Side-chain substitutions in a nanobody against a hemerythrin-like protein

The starting design was a nanobody modelled against a mostly helical surface of a hemerythrin-like domain-containing protein from a Rhodocyclaceae bacterium.

Target: MSASSTPTDRDALRRGIANLDDQHAQIASLAREAEYLARAGYTPALHRLLNELSLRLKEHFDDEEALLEALDYEQLAHHSEAHLALIENLAELLMGVTRGAAAALDVQRFISSQLTAHFLSGDAAVDSFFQRVLHHT

Starting nanobody: QVKLQESGGGLVQPGESLTLSCAVSVRLLHKLNLGWYRQAPGKQREMVASISGDGSTDYLDSVKGRFTVSRDNTKNTVKLQMNSLKPEDTAIYYCNANLNVVGVNFDYWGQGTQVTVSS

The predicted pose of the binder on its target:
């Protein structure tokens, strides 16, 4: 039974943010592997890896949004729209590649442009917010 | 911001039924453990019923068989069906949500709704 303790709540928050960072690292690793596999064209191995990337992204976005909502992040709705767009674009890419419509270059563009852009702009704002919450508490 | 809003309280006669409802304003309701607590005048708040994210339920012994808690994750609601009401069930009933995500724990409370069972 957990006691209501204020010190452990801040440590729990720091560990929770670190858990989100670990999820980012896992996604980055999958993205790098997907870019490498795409050099050989679209294969069943690449397809399986992109499906795993999709699952990891959904899990990460669910966890991140839940924590941001609980912390009353004011830009959550806008941030969530960006997450949905990424997931939908990846799903469309997977459907197009399954039908043979997309090329390996489309995979590389998704990762280098869309996914990276989200990490540079969206996640930077969230990281700044998390730092303010940690220092303010 | 996570907000809880109760409804459905009122005045009833012994043996009658009431359904309490709680609207939960959160995107990822499935991550919440939800429950109903009550507080009678001069008494401590006590858990009446709880329902976890996986659907597991627990009940205060004195309400088992009379009360049923349920959740509808598509409508973001939790309900308490209260049957065979007794005067001792008179209390303010509070909706409670507990969120645990990535090891971080948050606890939320509604404003309460009055249930009065008269003789």
């Amino acid at each position: 039974m957990s006691a209501s303790s204020t010190p452990t709540d801040r440590d729990a928050l720091r560990r929770g943010i670190a858990n989100l960072d670990d999820q980012h690292a896992q996604i980055a690793s999958l993205a790098r592997e997907a870019e490498y596999l795409a050099r050989a064209g679209y294969t069943p191995a690449l397809h399986r890896l992109l499906n795993e990337l999709s699952l990891r992204l959904k899990e990460h976005f669910d966890d991140e949004e839940a924590l941001l909502e609980a912390l009353d992040y004011e830009q959550l709705a806008h941030h969530s729209e960006a997450h949905l767009a990424l997931i939908e674009n990846l799903a469309e890419l997977l459907m197009g590649v399954t039908r043979g419509a997309a090329a390996a270059l489309d995979v590389q563009r998704f990762i280098s442009s869309q996914l990276t852009a989200h990490f540079l702009s969206g996640d930077a704002a969230v990281d700044s917010f998390f730092q303010r919450v940690l220092h303010h508490t | 911001q996570v907000k809880l809003q109760e409804s459905g309280g009122g005045l009833v006669q012994p043996g009658e039924s009431l359904t309490l409802s709680c609207a939960v304003s959160v995107r990822l309701l499935h991550k919440l453990n939800l429950g109903w607590y009550r507080q009678a005048p001069g008494k401590q708040r006590e858990m009446v019923a709880s329902i976890s994210g996986d659907g597991s339920t627990d009940y205060l012994d004195s309400v088992k068989g009379r009360f049923t808690v349920s959740r509808d994750n598509t409508k973001n609601t939790v309900k308490l069906q209260m049957n065979s009401l007794k005067p001792e069930d008179t209390a303010i009933y509070y909706c409670n949500a507990n969120l645990n995500v990535v090891g971080v724990n948050f606890d939320y409370w509604g404003q309460g709704t009055q249930v009065t069972v008269s003789s």

Residues are numbered sequentially along each chain, not by an antibody scheme. The nanobody's CDR1 loop lay along an acidic stretch containing target Asp62, Asp63 and Glu69. From CDR3, Val101, Val102, Val104 and Phe106 covered a more hydrophobic patch that included target Leu13, Leu20, Leu67 and Leu71. All structures and binding effects here, however plausible, were computed rather than measured. Each mutant was compared with its parent, the best design up to that point.

Phenylalanine in place of Lys31 in CDR1 left the parent the better predicted binder. The lysine had touched target Asp62 and Ala66 and formed a salt bridge with Asp63, and the mutant could not be placed reliably. An uncharged ring was presumably a poor partner for these carboxylates.

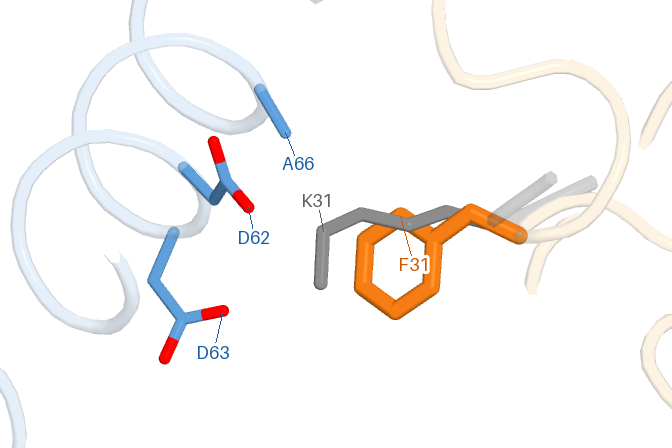
Phenylalanine in place of Lys31, overlaid on the parent's pose near target Asp62, Asp63 and Ala66, with the old side chain gray, the new one orange and target residues blue. Only one of the repeated predictions is pictured each time, with dashes for its possible hydrogen bonds; some don't hold up in repeat predictions, and the text doesn't count them.

Isoleucine in place of Leu29 in CDR1 made predicted binding stronger, and this mutant became the parent. Neither side chain touched the target consistently, and binder Gln1 lost a backbone hydrogen bond to target Asp72, so the contacts did not explain the gain.

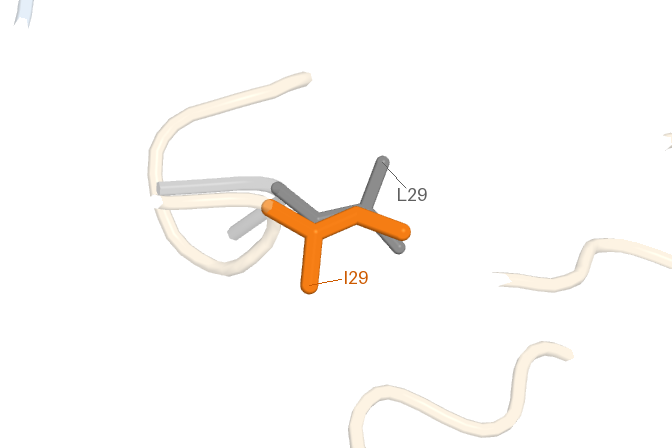
Isoleucine in place of Leu29, with no target residue near enough to draw.

Aspartate in place of Val104 with lysine in place of Tyr108, both in CDR3, was predicted to be highly detrimental. The valine had rested against target Leu13 and Leu67, and the tyrosine against Ser2 and Ser5. No dependable pose emerged for the mutant. Burying a charge among leucines is usually costly, but the two effects could not be separated.

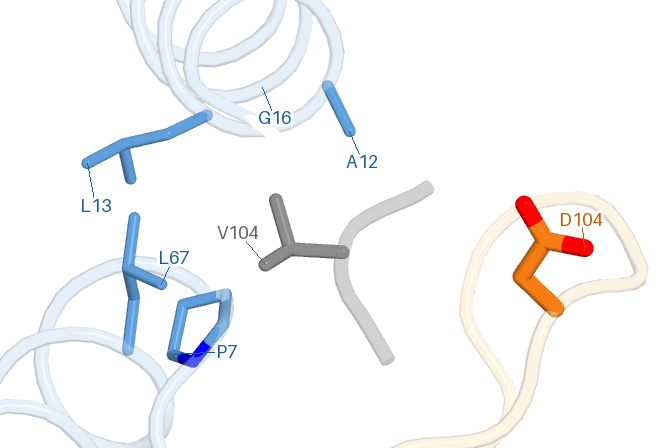
Aspartate in place of Val104, overlaid on the parent's pose near target Leu13, Gly16 and Leu67.

With serine in place of both Val102 and Tyr108, the nanobody was predicted to bind far worse than the parent. Val102 had fitted among target Gly16, Asn19, Leu20 and Asp63, its backbone hydrogen-bonded to Asn19. The mutant's placement was uncertain. Small, polar serines probably offered too little packing surface at one or both sites.

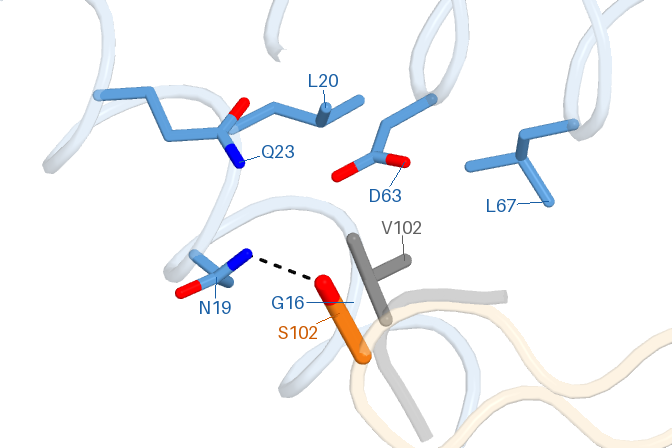
Serine in place of Val102, near target Gly16, Asn19, Leu20 and Asp63.

Asparagine in place of Asp58 in CDR2, together with leucine in place of Val102, gave a mutant predicted to outperform the parent, and both substitutions were carried forward. Residue 58 had no lasting contact in either form. Leu102 no longer touched target Gly16 but kept the valine's other contacts, including the hydrogen bond, while binder Val26 gained contact with target Glu69. The longer hydrophobic side chain may have suited the site, although removing a negative charge could also have helped against an acidic surface.

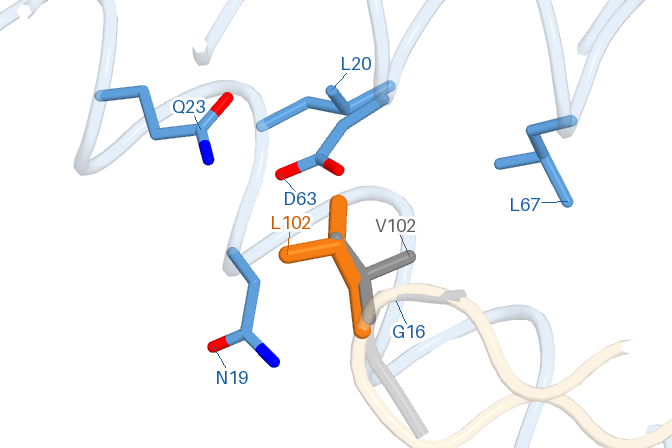
Leucine in place of Val102, near target Asn19, Leu20, Gln23 and Asp63.

Leucine in place of Phe106 in CDR3 made predicted binding much weaker. The ring had spanned target Thr6, Pro7, Leu67, Ala70 and Leu71, and without it no convincing complex was found. This parent seemed to depend on that broad contact.

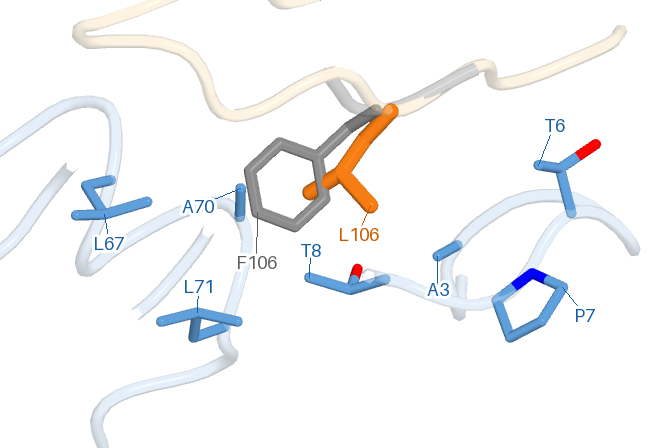
Leucine in place of Phe106, near target Thr6, Pro7, Leu67, Ala70 and Leu71.

Tyrosine in place of Leu32 in CDR1 was predicted to be beneficial and was kept. The leucine had made no consistent contact, and the tyrosine only grazed target Glu69. Binder Lys31 gained contact with target Asp62, while Val26 eased away from Glu69. The benefit may therefore have come indirectly, through the way the loop sat.

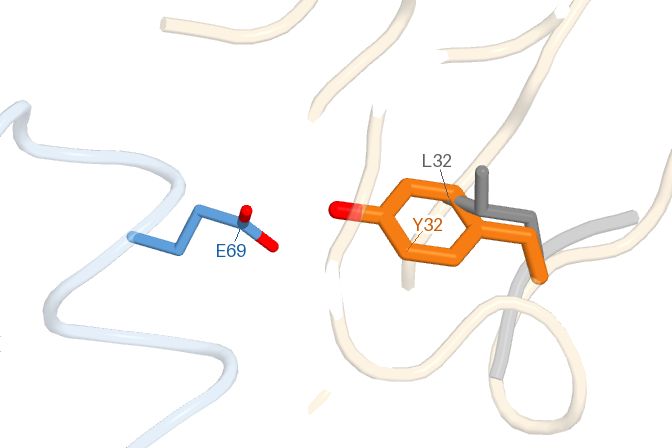
Tyrosine in place of Leu32, near target Glu69.

With glutamate in place of Arg27 in CDR1, modelled binding was far worse than the parent's. The arginine had lain against target Glu69 and Leu76 and hydrogen-bonded to Ser80. Glutamate kept only a backbone hydrogen bond to Glu69. It was probably too short to replace the other contacts, and it brought negative charge to an already acidic region.

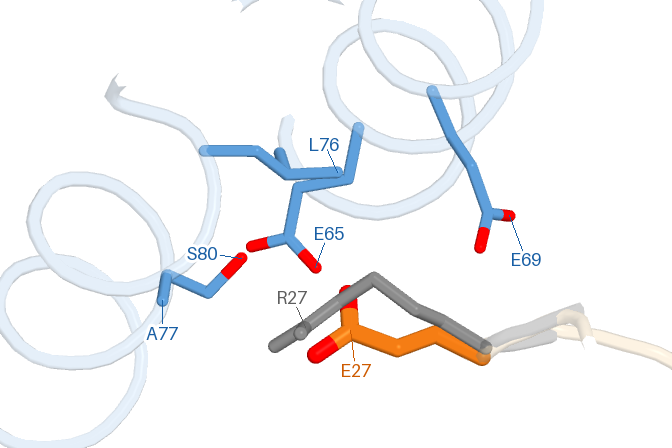
Glutamate in place of Arg27, near target Glu65, Glu69, Leu76 and Ser80.

Histidine in place of Val101 in CDR3 left the parent by far the better predicted binder. The valine had sat against target Asp63 and Leu67, whereas the mutant had no well-defined pose. A larger, polar ring was perhaps hard to accommodate there.

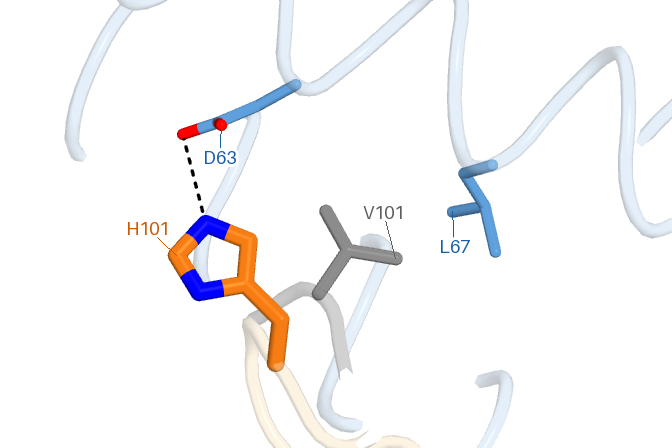
Histidine in place of Val101, near target Asp63 and Leu67.

Alanine in place of Leu99 with isoleucine in place of Val101 made computed binding much weaker. Residue 99 lost its contact with target Ala66, as did binder Leu28 and Lys31. Ile101 still met target Leu67 but exchanged Asp63 for Ala66. A new salt bridge from binder Arg27 to target Glu65 did not compensate. One or both CDR3 substitutions apparently disturbed CDR1 as well.

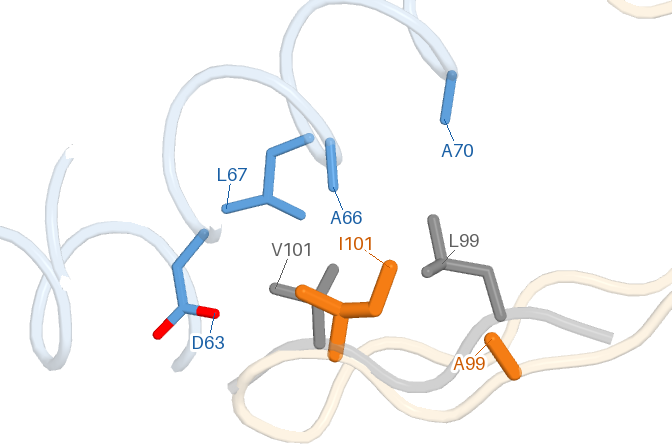
Alanine in place of Leu99 and isoleucine in place of Val101, near target Asp63, Ala66, Leu67 and Ala70.

Lysine in place of Val26 in CDR1 was predicted to be strongly detrimental. Where valine had only brushed target Glu69, lysine pressed against it, hydrogen-bonded to its backbone and formed a salt bridge with Asp72. However, binder Arg27 lost its packing against target Glu69 and Leu76, and binder Leu28 parted from Asp62. The attractive new interactions seemed to be worth less than those they displaced.

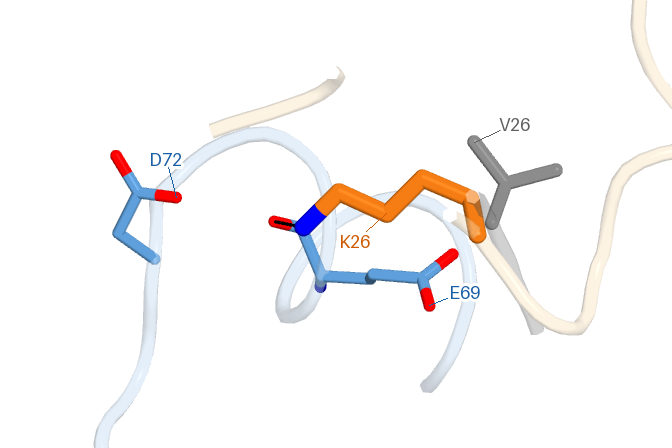
Lysine in place of Val26, near target Glu69 and Asp72.

With isoleucine in place of Ser56 in CDR2, the mutant was predicted to bind about as well as the parent, which was retained. Neither residue engaged the target steadily, consistent with a position outside the interface.

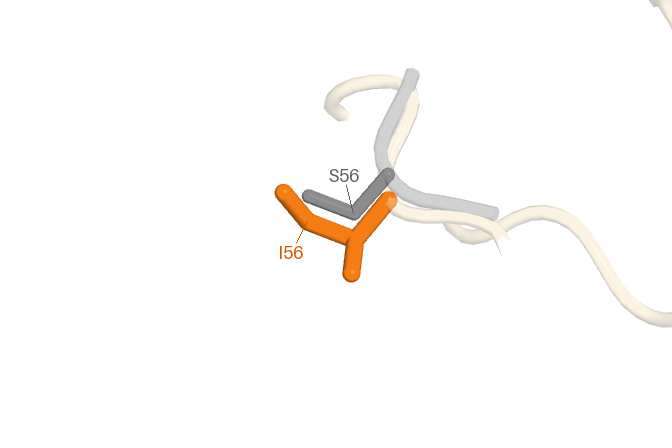
Isoleucine in place of Ser56, with no target residue near enough to draw.

Alanine in place of Val26, combined with leucine in place of Phe106, was predicted to outperform the parent, and both were adopted. Ala26, like valine, only skimmed target Glu69. Leu106 kept contact with target Ala70 and gained Ala66, giving up Leu67 and Leu71. Binder Gln1 gained backbone hydrogen bonds to target Glu69 and Asp72. The salt bridge from binder Lys31 moved from target Asp63 to Asp62, and both Lys31 and Leu28 left Ala66. Leu106 had been very unfavorable in an earlier parent, so its effect appeared to depend on context: Ala26, the Tyr32 acquired since, or both may have allowed a different fit.

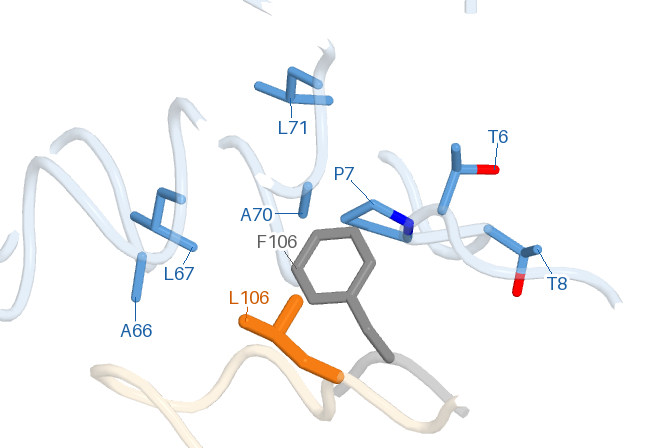
Leucine in place of Phe106, near target Ala66, Leu67, Ala70 and Leu71.

Asparagine in place of Arg27 made predicted binding weaker. It preserved the backbone hydrogen bond and packing with target Glu69 but did not reach Leu76 or Ser80. New contacts from binder Tyr108 and Gln111 to the target's N-terminal loop did not offset this. As with glutamate, arginine's length, and perhaps its positive charge, seemed to be missed.

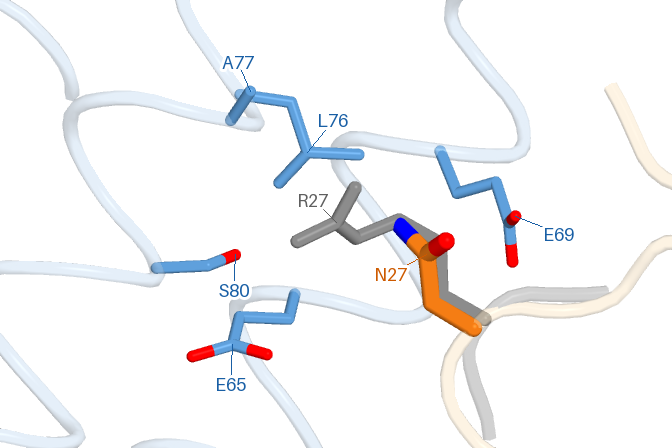
Asparagine in place of Arg27, near target Glu69, Leu76 and Ser80.

Proline in place of Ile29 with glycine in place of Asp54 in CDR2 was predicted to be detrimental. Neither position held a steady contact before or after, but binder Gln1 lost its backbone hydrogen bond with target Glu69 and its packing against Asp72. Proline restricts a backbone and glycine loosens it, so either could have altered loop shape.

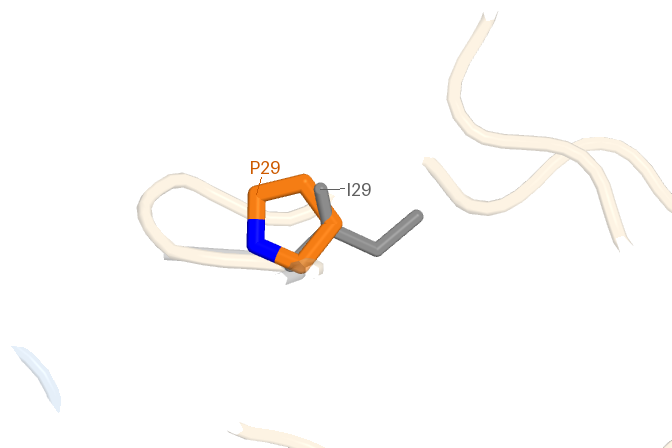
Proline in place of Ile29, with no target residue near enough to draw.

The best design overall carried Ala26, Ile29, Tyr32, Asn58, Leu102 and Leu106. It was predicted to bind far better than the starting nanobody, with a confidently modelled interface.

Final nanobody: QVKLQESGGGLVQPGESLTLSCAVSARLIHKYNLGWYRQAPGKQREMVASISGDGSTNYLDSVKGRFTVSRDNTKNTVKLQMNSLKPEDTAIYYCNANLNVLGVNLDYWGQGTQVTVSS

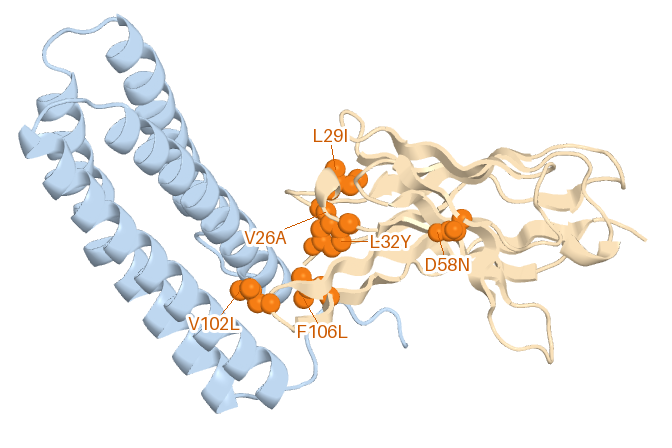
The whole final complex, with the target pale blue, the binder pale orange and side chains that differ from the start as orange spheres.

Taken together, the predictions favored long, positive side chains facing the target's acidic stretch: binder Arg27 reaching across Glu69 to Leu76 and Ser80, and binder Lys31 paired with Asp62 or Asp63. The backbone of binder Gln1 added hydrogen bonds nearby. Over the hydrophobic patch they favored nonpolar CDR3 residues, with valine at 101 and, on evidence from paired substitutions, leucine at 99 and 102, valine at 104 and a neighboring tyrosine at 108. Position 106 accepted leucine instead of phenylalanine only in the design with Ala26 and Tyr32. Binder Ile29 and Tyr32 were favored despite little direct contact. The predictions argued against shorter side chains at 27, lysine at 26, rings at 31 or 101, and, less certainly, charged or small polar residues at the CDR3 contacts.